Client: How does an antibody grip a site where greasy and aromatic strand residues lie among charges of both signs? The target is a DUF551 domain-containing protein from Morganellaceae.

Target sequence: MQGTNWVKVSEGLPKDYMVVLTKNNGAIVRAIFIHDEEKNPTFIHFSRNGKRRILGDVTEWYSPINARG

Starting Fv: VH: EVQLVQSGAEVKKPGSSVKVSCKASGGTGIIYVVSWVRQAPGQGLEWMGGIIPVVDNTNYAQKFQGRVTITADESTSTAYMELSSLRSEDTAVYYCARAELGPDTFSLSWGQGTLVTVSS VL: NFMLTQPHSVSESPGKTVTISCTRSSGSIRSNYIYWYQQRPGSAPTTVIYRNTNRYSGVPDRFSGSIDSSSNSASLTISGLKTEDEADYYCQSAGVLFENSVFGGGTKLTVL

Predicted structure:
């Protein structure tokens, strides 16, 4: 896993509908980033059994597929 | 413009299953959602469920939980809906709808519909 | 676990304006996005409004969508009615990834 280009959430957010890796309370967790219906930034994690979890403590993110623009 | 072509009409016996396909062309998005919506004769639209293929996530309406299975094959751009334990009240037109989701793009296309008739 | 209520039918004369309501039974109308679809007899639905207020590509500007938090409802407004607007119209509530979707019961618009 390449971690050298991690972005702090305080300094920038992904574009909507990007699949990103997140640092969430010491763990690396994959999520989809979106602004919700009320325009709040939201990282959504999907587990193997299909459950959805909104990640509450994301400090950094990284886009392994798309370069941060 | 995403184009959606569904499989042909089917006549089924009660107790059997049906699997309807929905093939997309023209889609370029990494994140897309395929929803399945049915319409009984003379009735309104009813959401059955959907799939987000990139994360392999499905979400089903409670009414269909346990009888419906939605899958996708990203290599062929085809989504499937399978409904089991068919009854006469499952007679309906089944639609797929596909949303292409991106930071500056949005499209939402509907398939032509697939008539499934359940009769003895 | 909520319903979207639409009037069963509305009618109006060519050139006039009609508003089709979509009222959410519990929870806030703003908890999800609202979409509007048009369906002509014998045809698949087509998308008219997405994410509350945005006109879909190719939809004339006489179609508009709105949200009213105080009445907990969404509305589709069609001005300058044309005979070609005669169709069934459905609202849909859905999350940002189309999760937990609910359709309204549909409204038959007649243009007399």
């Amino acid at each position: 896993m390449q971690g050298t280009n991690w972005v702090k959430v305080s300094e920038g957010l992904p574009k909507d509908y990007m699949v990103v890796l997140t640092k969430n309370n010491g763990a690396i967790v994959r999520a989809i980033f979106i602004h919700d219906e009320e325009k709040n930034p939201t990282f959504i994690h999907f587990s193997r059994n299909g459950k959805r979890r909104i990640l509450g403590d994301v400090t950094e993110w990284y886009s392994p597929i798309n370069a941060r623009g | 413009e995403v184009q959606l072509v569904q499989s042909g009409a089917e006549v089924k016996k009660p107790g059997s299953s049906v699997k309807v396909s929905c093939k997309a062309s023209g889609g370029t998005g990494i994140i897309y959602v395929v929803s399945w919506v049915r319409q009984a004769p003379g009735q309104g639209l009813e959401w059955m469920g959907g799939i987000i293929p990139v994360v392999d996530n499905t979400n089903y309406a409670q009414k269909f939980q346990g009888r419906v299975t939605i899958t996708a094959d990203e290599s062929t751009s085809t989504a499937y809906m399978e409904l089991s334990s068919l009854r006469s009240e499952d007679t309906a037109v089944y639609y797929c709808a596909r949303a292409e989701l991106g930071p500056d793009t949005f499209s939402l296309s509907w398939g032509q519909g697939t008539l499934v008739t359940v009769s003895s | 676990n909520f319903m979207l209520t639409q009037p069963h039918s509305v009618s109006e004369s060519p050139g006039k304006t009609v508003t089709i309501s979509c009222t959410r039974s519990s929870g806030s109308i703003r908890s999800n996005y609202i979409y509007w679809y048009q369906q002509r007899p014998g045809s698949a639905p087509t998308t008219v409004i997405y994410r509350n207020t945005n006109r879909y590509s190719g939809v004339p500007d006489r179609f508009s969508g709105s949200i009213d938090s105080s009445s907990n409802s969404a509305s589709l407004t069609i001005s300058g009615l044309k005979t070609e607007d005669e169709a069934d119209y459905y609202c849909q509530s859905a999350g940002v990834l189309f999760e937990n979707s609910v359709f309204g019961g549909g409204t038959k618009l007649t243009v007399l």

Consultant: It has to cover the nonpolar surface while accommodating those charges. Every structure and outcome here is computed, not measured. H: and L: mark the binder's heavy and light chains, and unprefixed residues are the target's. Numbering runs sequentially along each chain.

Client: Take L:R51W. L:Arg51 lies against Tyr17 and hydrogen-bonds to it.

Consultant: Computed binding goes down sharply from the start, which remains the running best. No reliable pose emerges, but a rigid indole probably cannot reproduce arginine's reach and bonding geometry.

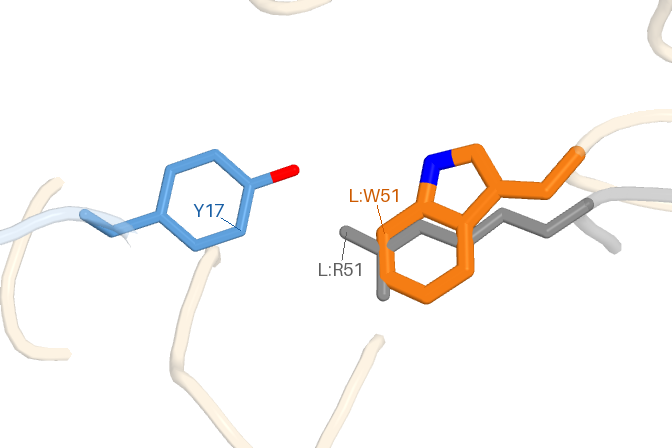
L:R51W beside Tyr17, with the old side chain gray, the new one orange and target residues blue. Throughout, dashed lines are the polar contacts of just the one model drawn; only those that persist from model to model count as bonds in the text.

Client: What about H:V55D in CDR-H2, where valine rests on Ile32 and Phe46?

Consultant: That mutant is far inferior by the score. Its placement is uncertain; burying a carboxylate against nonpolar groups is likely costly.

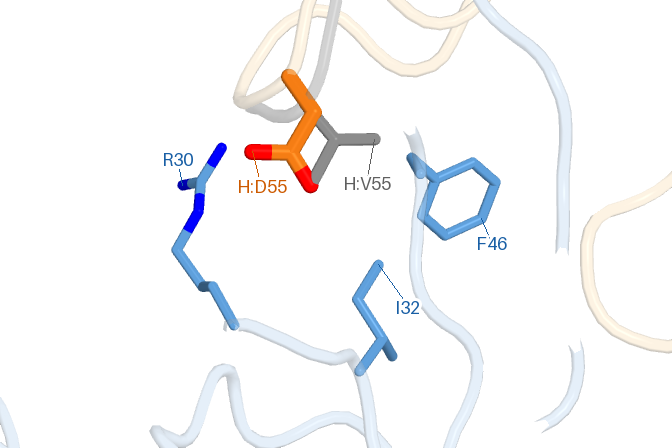
H:V55D overlaid on the earlier pose, with Arg30, Ile32 and Phe46.

Client: H:L101S/L:Y33D replaces a CDR-H3 leucine touching Tyr17 and a CDR-L1 tyrosine touching Glu37.

Consultant: It underperforms badly in silico, with no dependable pose. Lost cover for Tyr17 or repulsion from Glu37 could be responsible.

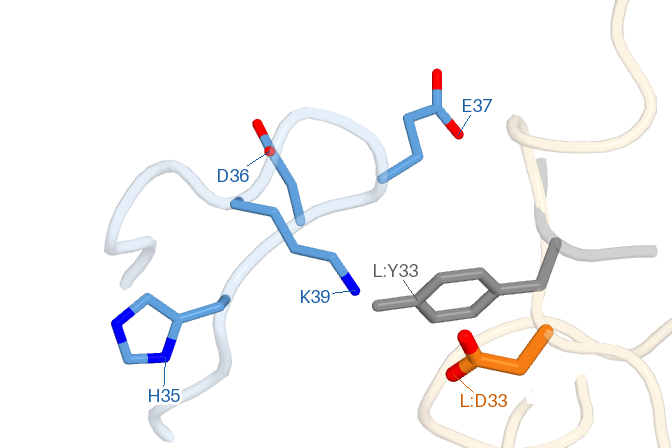
L:Y33D with His35, Asp36, Glu37 and Lys39.

Client: And L:F98N? This CDR-L3 phenylalanine has no consistent target contact.

Consultant: Computed binding drops steeply, and the complex cannot be placed reliably. Contacts don't explain this; perhaps the ring supports the loop's shape.

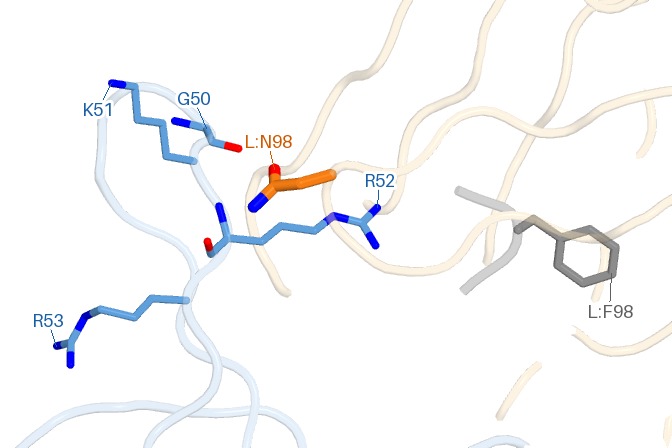
L:F98N overlaid on the earlier pose, with Gly50, Lys51, Arg52 and Arg53.

Client: H:V54I enlarges the CDR-H2 valine that meets Val19.

Consultant: It comes out about level, so valine stays. Isoleucine only grazes Val19 and Arg30, suggesting the extra carbon adds little.

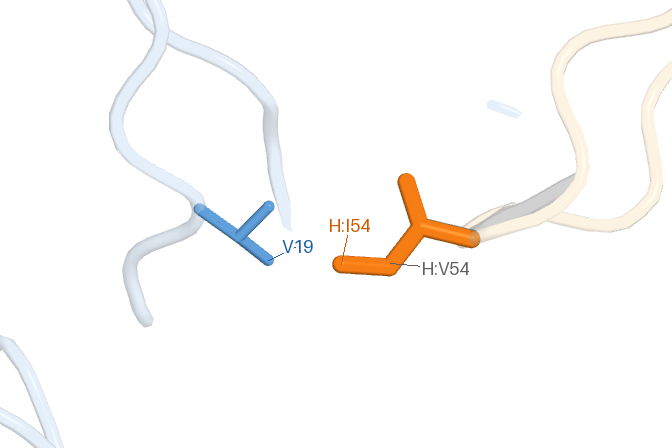
H:V54I beside Val19.

Client: How does H:N57D/H:P103L fare? The CDR-H2 asparagine touches Phe46 and hydrogen-bonds to Arg52 and the Gly50 backbone. The CDR-H3 proline leans on Lys15.

Consultant: By the score it is far inferior. Without a trustworthy pose, this pair alone cannot tell us which edit hurts.

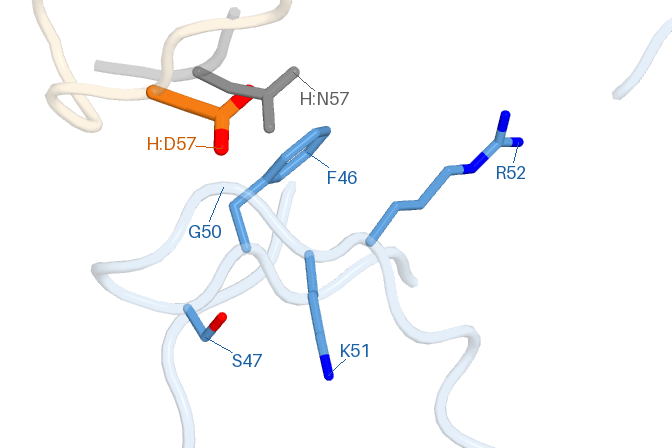
H:N57D with Phe46, Gly50 and Arg52.

Client: H:L101I swaps the leucine on Tyr17 for its isomer.

Consultant: Computed binding goes down. Isoleucine still meets Tyr17, but H:Ile31 loses Val19 and Ile32, and L:Arg51 stops packing against Tyr17. Branching nearer the backbone may shift the surrounding fit.

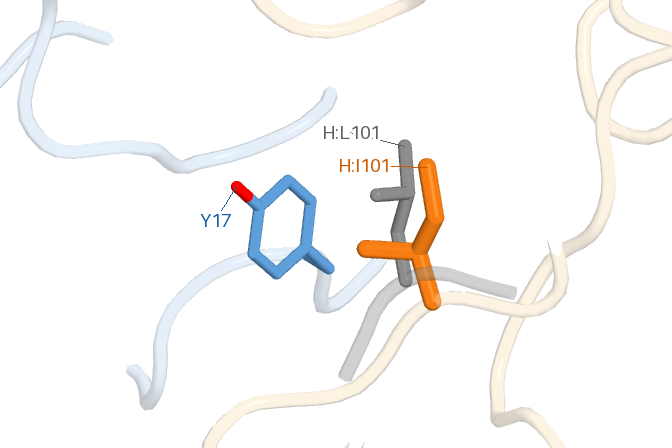
H:L101I beside Tyr17.

Client: What if L:R51Y replaces the CDR-L2 arginine that touches and bonds to Tyr17?

Consultant: The mutant underperforms in silico. Tyrosine keeps a hydrogen bond to Tyr17 but loses the packing, so a flexible side chain may fit better than a ring.

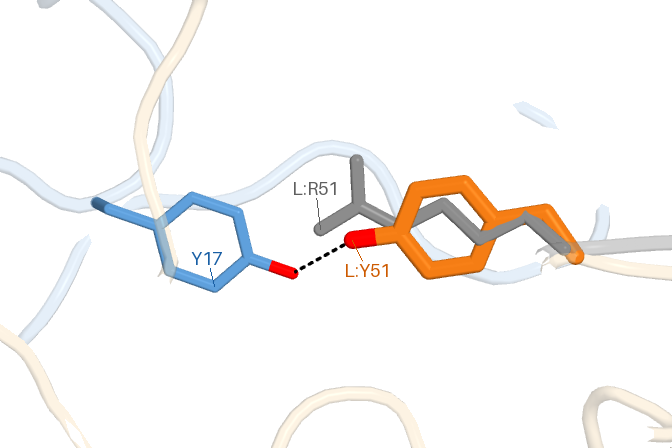
L:R51Y beside Tyr17.

Client: L:E99Y changes the CDR-L3 glutamate that forms a salt bridge with Arg52.

Consultant: It is inferior by the score. Tyrosine lies against Phe46 and Arg52, but the bridge goes, as does the L:Val96 backbone bond to Tyr17. Added packing apparently cannot repay those losses.

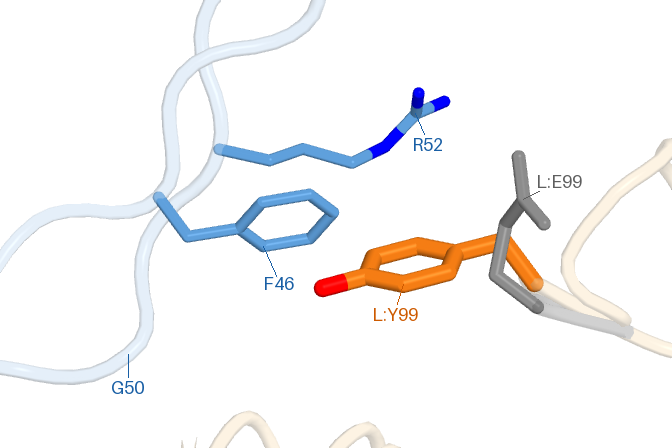
L:E99Y with Phe46, Gly50 and Arg52.

Client: And H:N57S, at the asparagine contacting Phe46, Gly50 and Arg52?

Consultant: Computed binding is essentially unchanged, and asparagine stays. Serine keeps the Phe46 contact and Gly50 backbone bond, which suggests the bond to Arg52 is dispensable.

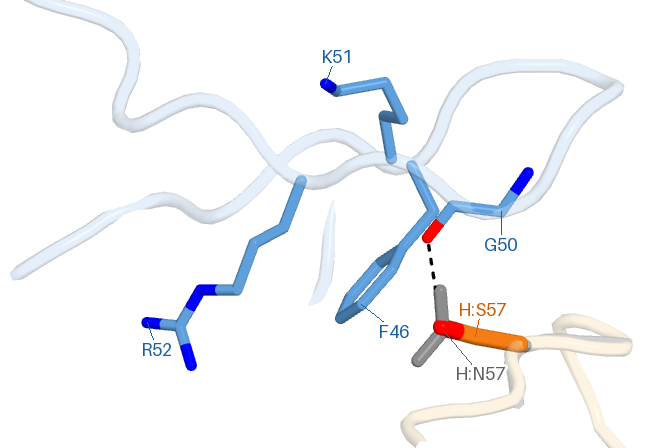
H:N57S with Phe46, Gly50, Lys51 and Arg52.

Client: What does H:P103L do alone, replacing the proline on Lys15?

Consultant: It underperforms heavily in silico. Leucine finds no lasting contact, and H:Ile31 loses Val19. Proline may hold CDR-H3 in shape. This edit could account for the earlier pair's result, leaving H:N57D unjudged.

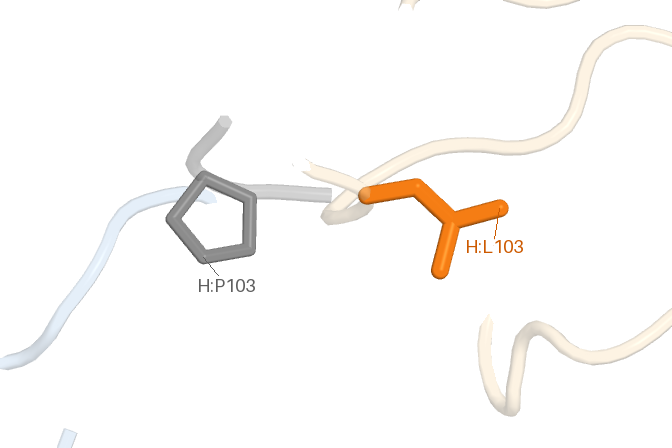
H:P103L, with the old binder overlaid on the new pose and no target residue close enough to draw.

Client: L:R30D/L:Y33D alters CDR-L1, where arginine brushes Glu37 and Glu38 and tyrosine rests on Glu37.

Consultant: Computed binding falls a long way, leaving no credible pose. The acidic target loop plausibly repels added aspartates, though neither edit is isolated.

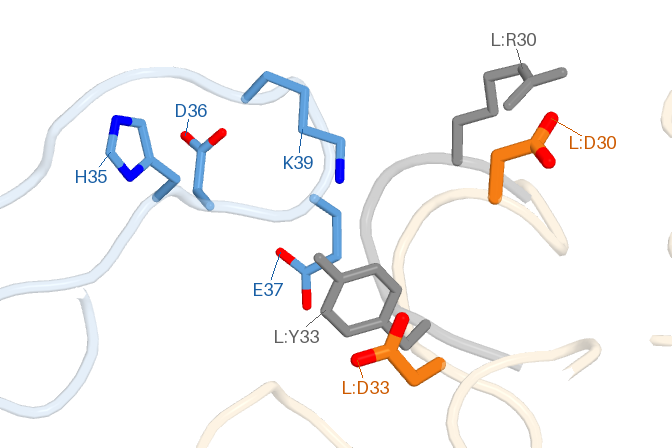
L:R30D/L:Y33D with His35, Asp36, Glu37 and Lys39.

Client: Consider H:G102Y/L:A94Y. The CDR-H3 glycine skims Asp16 and Tyr17, and the CDR-L3 alanine skims Glu37.

Consultant: The pair is inferior by the score. Both rings make only glancing contact, while H:Ile52 loses Phe46, H:Val54 loses Val19, and L:Val96 loses its bond to Tyr17. The bulk may displace the binder.

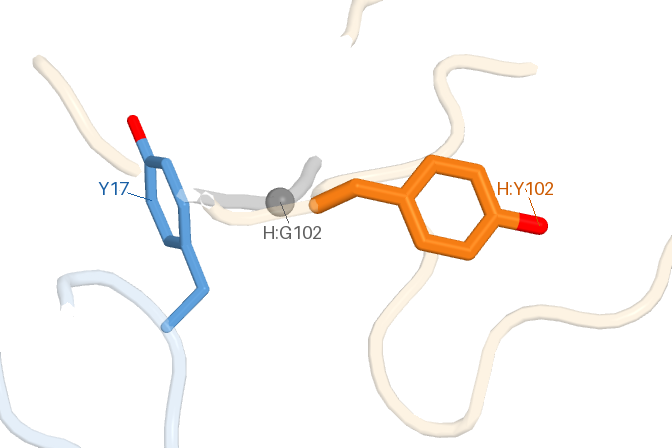
H:G102Y beside Tyr17.

Client: H:I31V shortens a CDR-H1 isoleucine touching Tyr17, Val19 and Ile32.

Consultant: This mutant outperforms the start in silico and becomes the running best. Valine keeps Tyr17 and Ile32 but not Val19, and L:Arg51 loses its Tyr17 packing. Those contacts don't explain the gain; a smaller group may simply settle more easily.

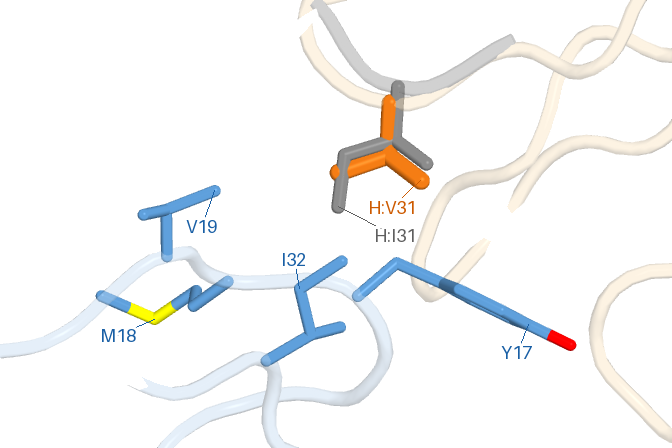
H:I31V with Tyr17, Met18, Val19 and Ile32.

Client: On that background, H:G102E/H:P103V replaces the glycine near Asp16 and Tyr17 and the proline on Lys15.

Consultant: Computed binding goes down greatly, and no pose is convincing. Altered loop shape or repulsion from Asp16 might contribute.

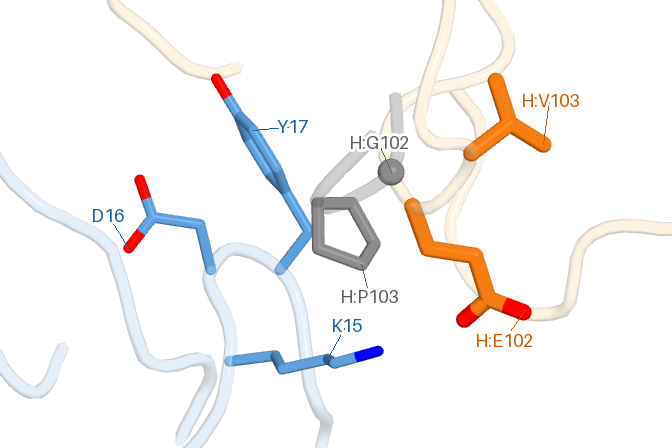
H:G102E/H:P103V with Lys15, Asp16 and Tyr17.

Client: What of H:V55W/L:Y33R? Valine meets Ile32 and Phe46, and tyrosine meets Glu37.

Consultant: It is far inferior to the running best by the score. Tryptophan keeps valine's partners, arginine hydrogen-bonds to Tyr17 and the His35 backbone, and H:Asp104 gains a salt bridge to Lys15. Yet H:Val31 loses Tyr17 and H:Val54 loses Val19, suggesting that the new bonds come with a poorer fit.

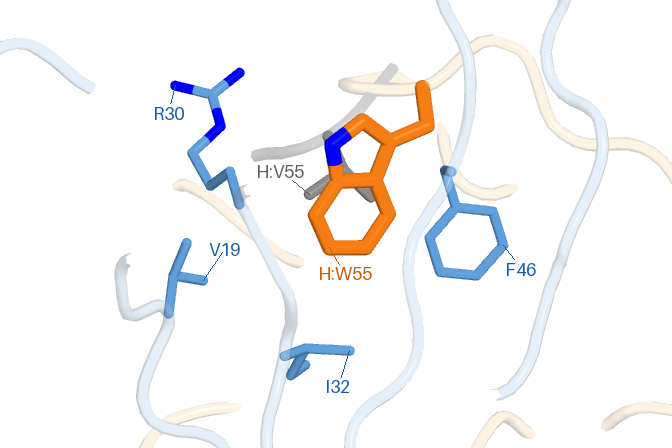
H:V55W with Val19, Arg30, Ile32 and Phe46.

Client: L:S31K/L:L97F changes a CDR-L1 serine grazing Glu37 and a CDR-L3 leucine against Tyr17 and Phe46.

Consultant: Computed binding goes up, and both edits join the running best. Phenylalanine keeps those partners and adds Ile32 and Ile34, while lysine only grazes Glu37. H:Asn57 gains a bond to the Lys51 backbone, though H:Val54 loses Val19. Fuller nonpolar cover and charge attraction are both plausible, but their shares cannot be separated.

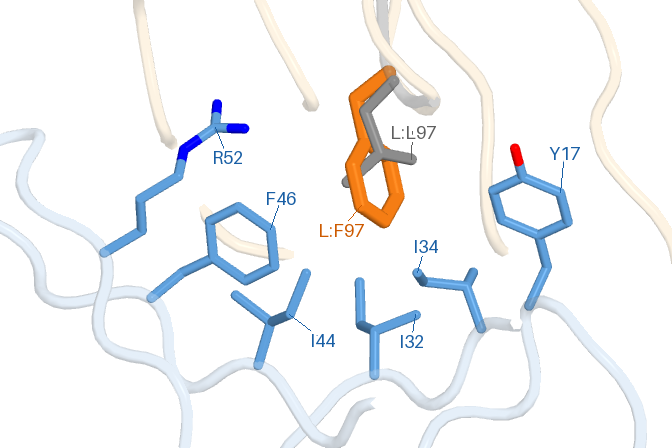
L:L97F with Tyr17, Ile32, Ile34 and Phe46.

Client: And L:G95R, at a CDR-L3 glycine just reaching Glu37?

Consultant: In silico it underperforms the running best by a wide margin. Arginine forms a salt bridge with Glu37 but approaches Arg52, and the bonds from L:Val96 to Tyr17 and H:Asn57 to Lys51 disappear. Repulsion or loop distortion probably outweighs the bridge.

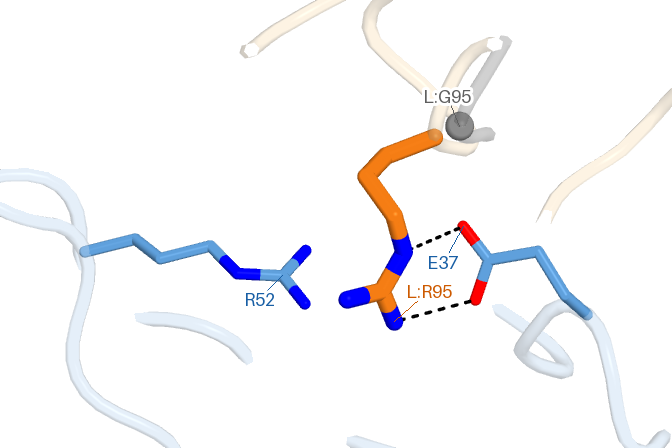
L:G95R with Glu37 and Arg52.

Client: Which design is best overall?

Consultant: H:I31V/L:S31K/L:L97F, which is far superior to the start by the score and has a confidently predicted interface.

Final Fv: VH: EVQLVQSGAEVKKPGSSVKVSCKASGGTGIVYVVSWVRQAPGQGLEWMGGIIPVVDNTNYAQKFQGRVTITADESTSTAYMELSSLRSEDTAVYYCARAELGPDTFSLSWGQGTLVTVSS VL: NFMLTQPHSVSESPGKTVTISCTRSSGSIRKNYIYWYQQRPGSAPTTVIYRNTNRYSGVPDRFSGSIDSSSNSASLTISGLKTEDEADYYCQSAGVFFENSVFGGGTKLTVL

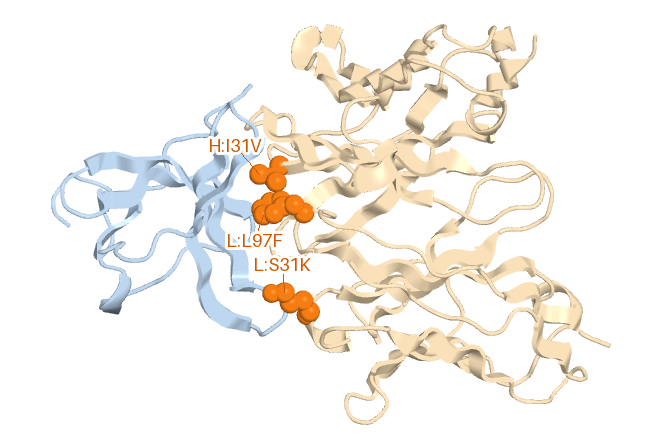
The final complex, with the target pale blue, the binder pale orange and changed side chains as orange spheres.

Client: So what does this target want?

Consultant: The predictions favor closely fitted nonpolar cover over Tyr17, Ile32, Ile34 and Phe46. That means aliphatic side chains at H:Val31, H:Ile52, H:Val55 and H:Leu101, plus an aromatic ring at L:Phe97, which is assessed only alongside L:Lys31.

Around that patch, they favor L:Arg51 bonding to Tyr17, an acid at L:Glu99 for Arg52, and asparagine or serine at H:57 for the Gly50 backbone. L:Tyr33 rests on Glu37, H:Pro103 rests on Lys15, and the L:Val96 backbone bonds to Tyr17 and Glu37.

They disfavor an acid on the nonpolar patch, arginine at L:95 near Arg52, and replacing H:Pro103 or L:Phe98. Paired edits also caution against acids facing Glu37 and bulk at H:Gly102 or L:Ala94. New contacts can accompany weaker predicted binding, so weigh what each edit displaces as well as what it adds.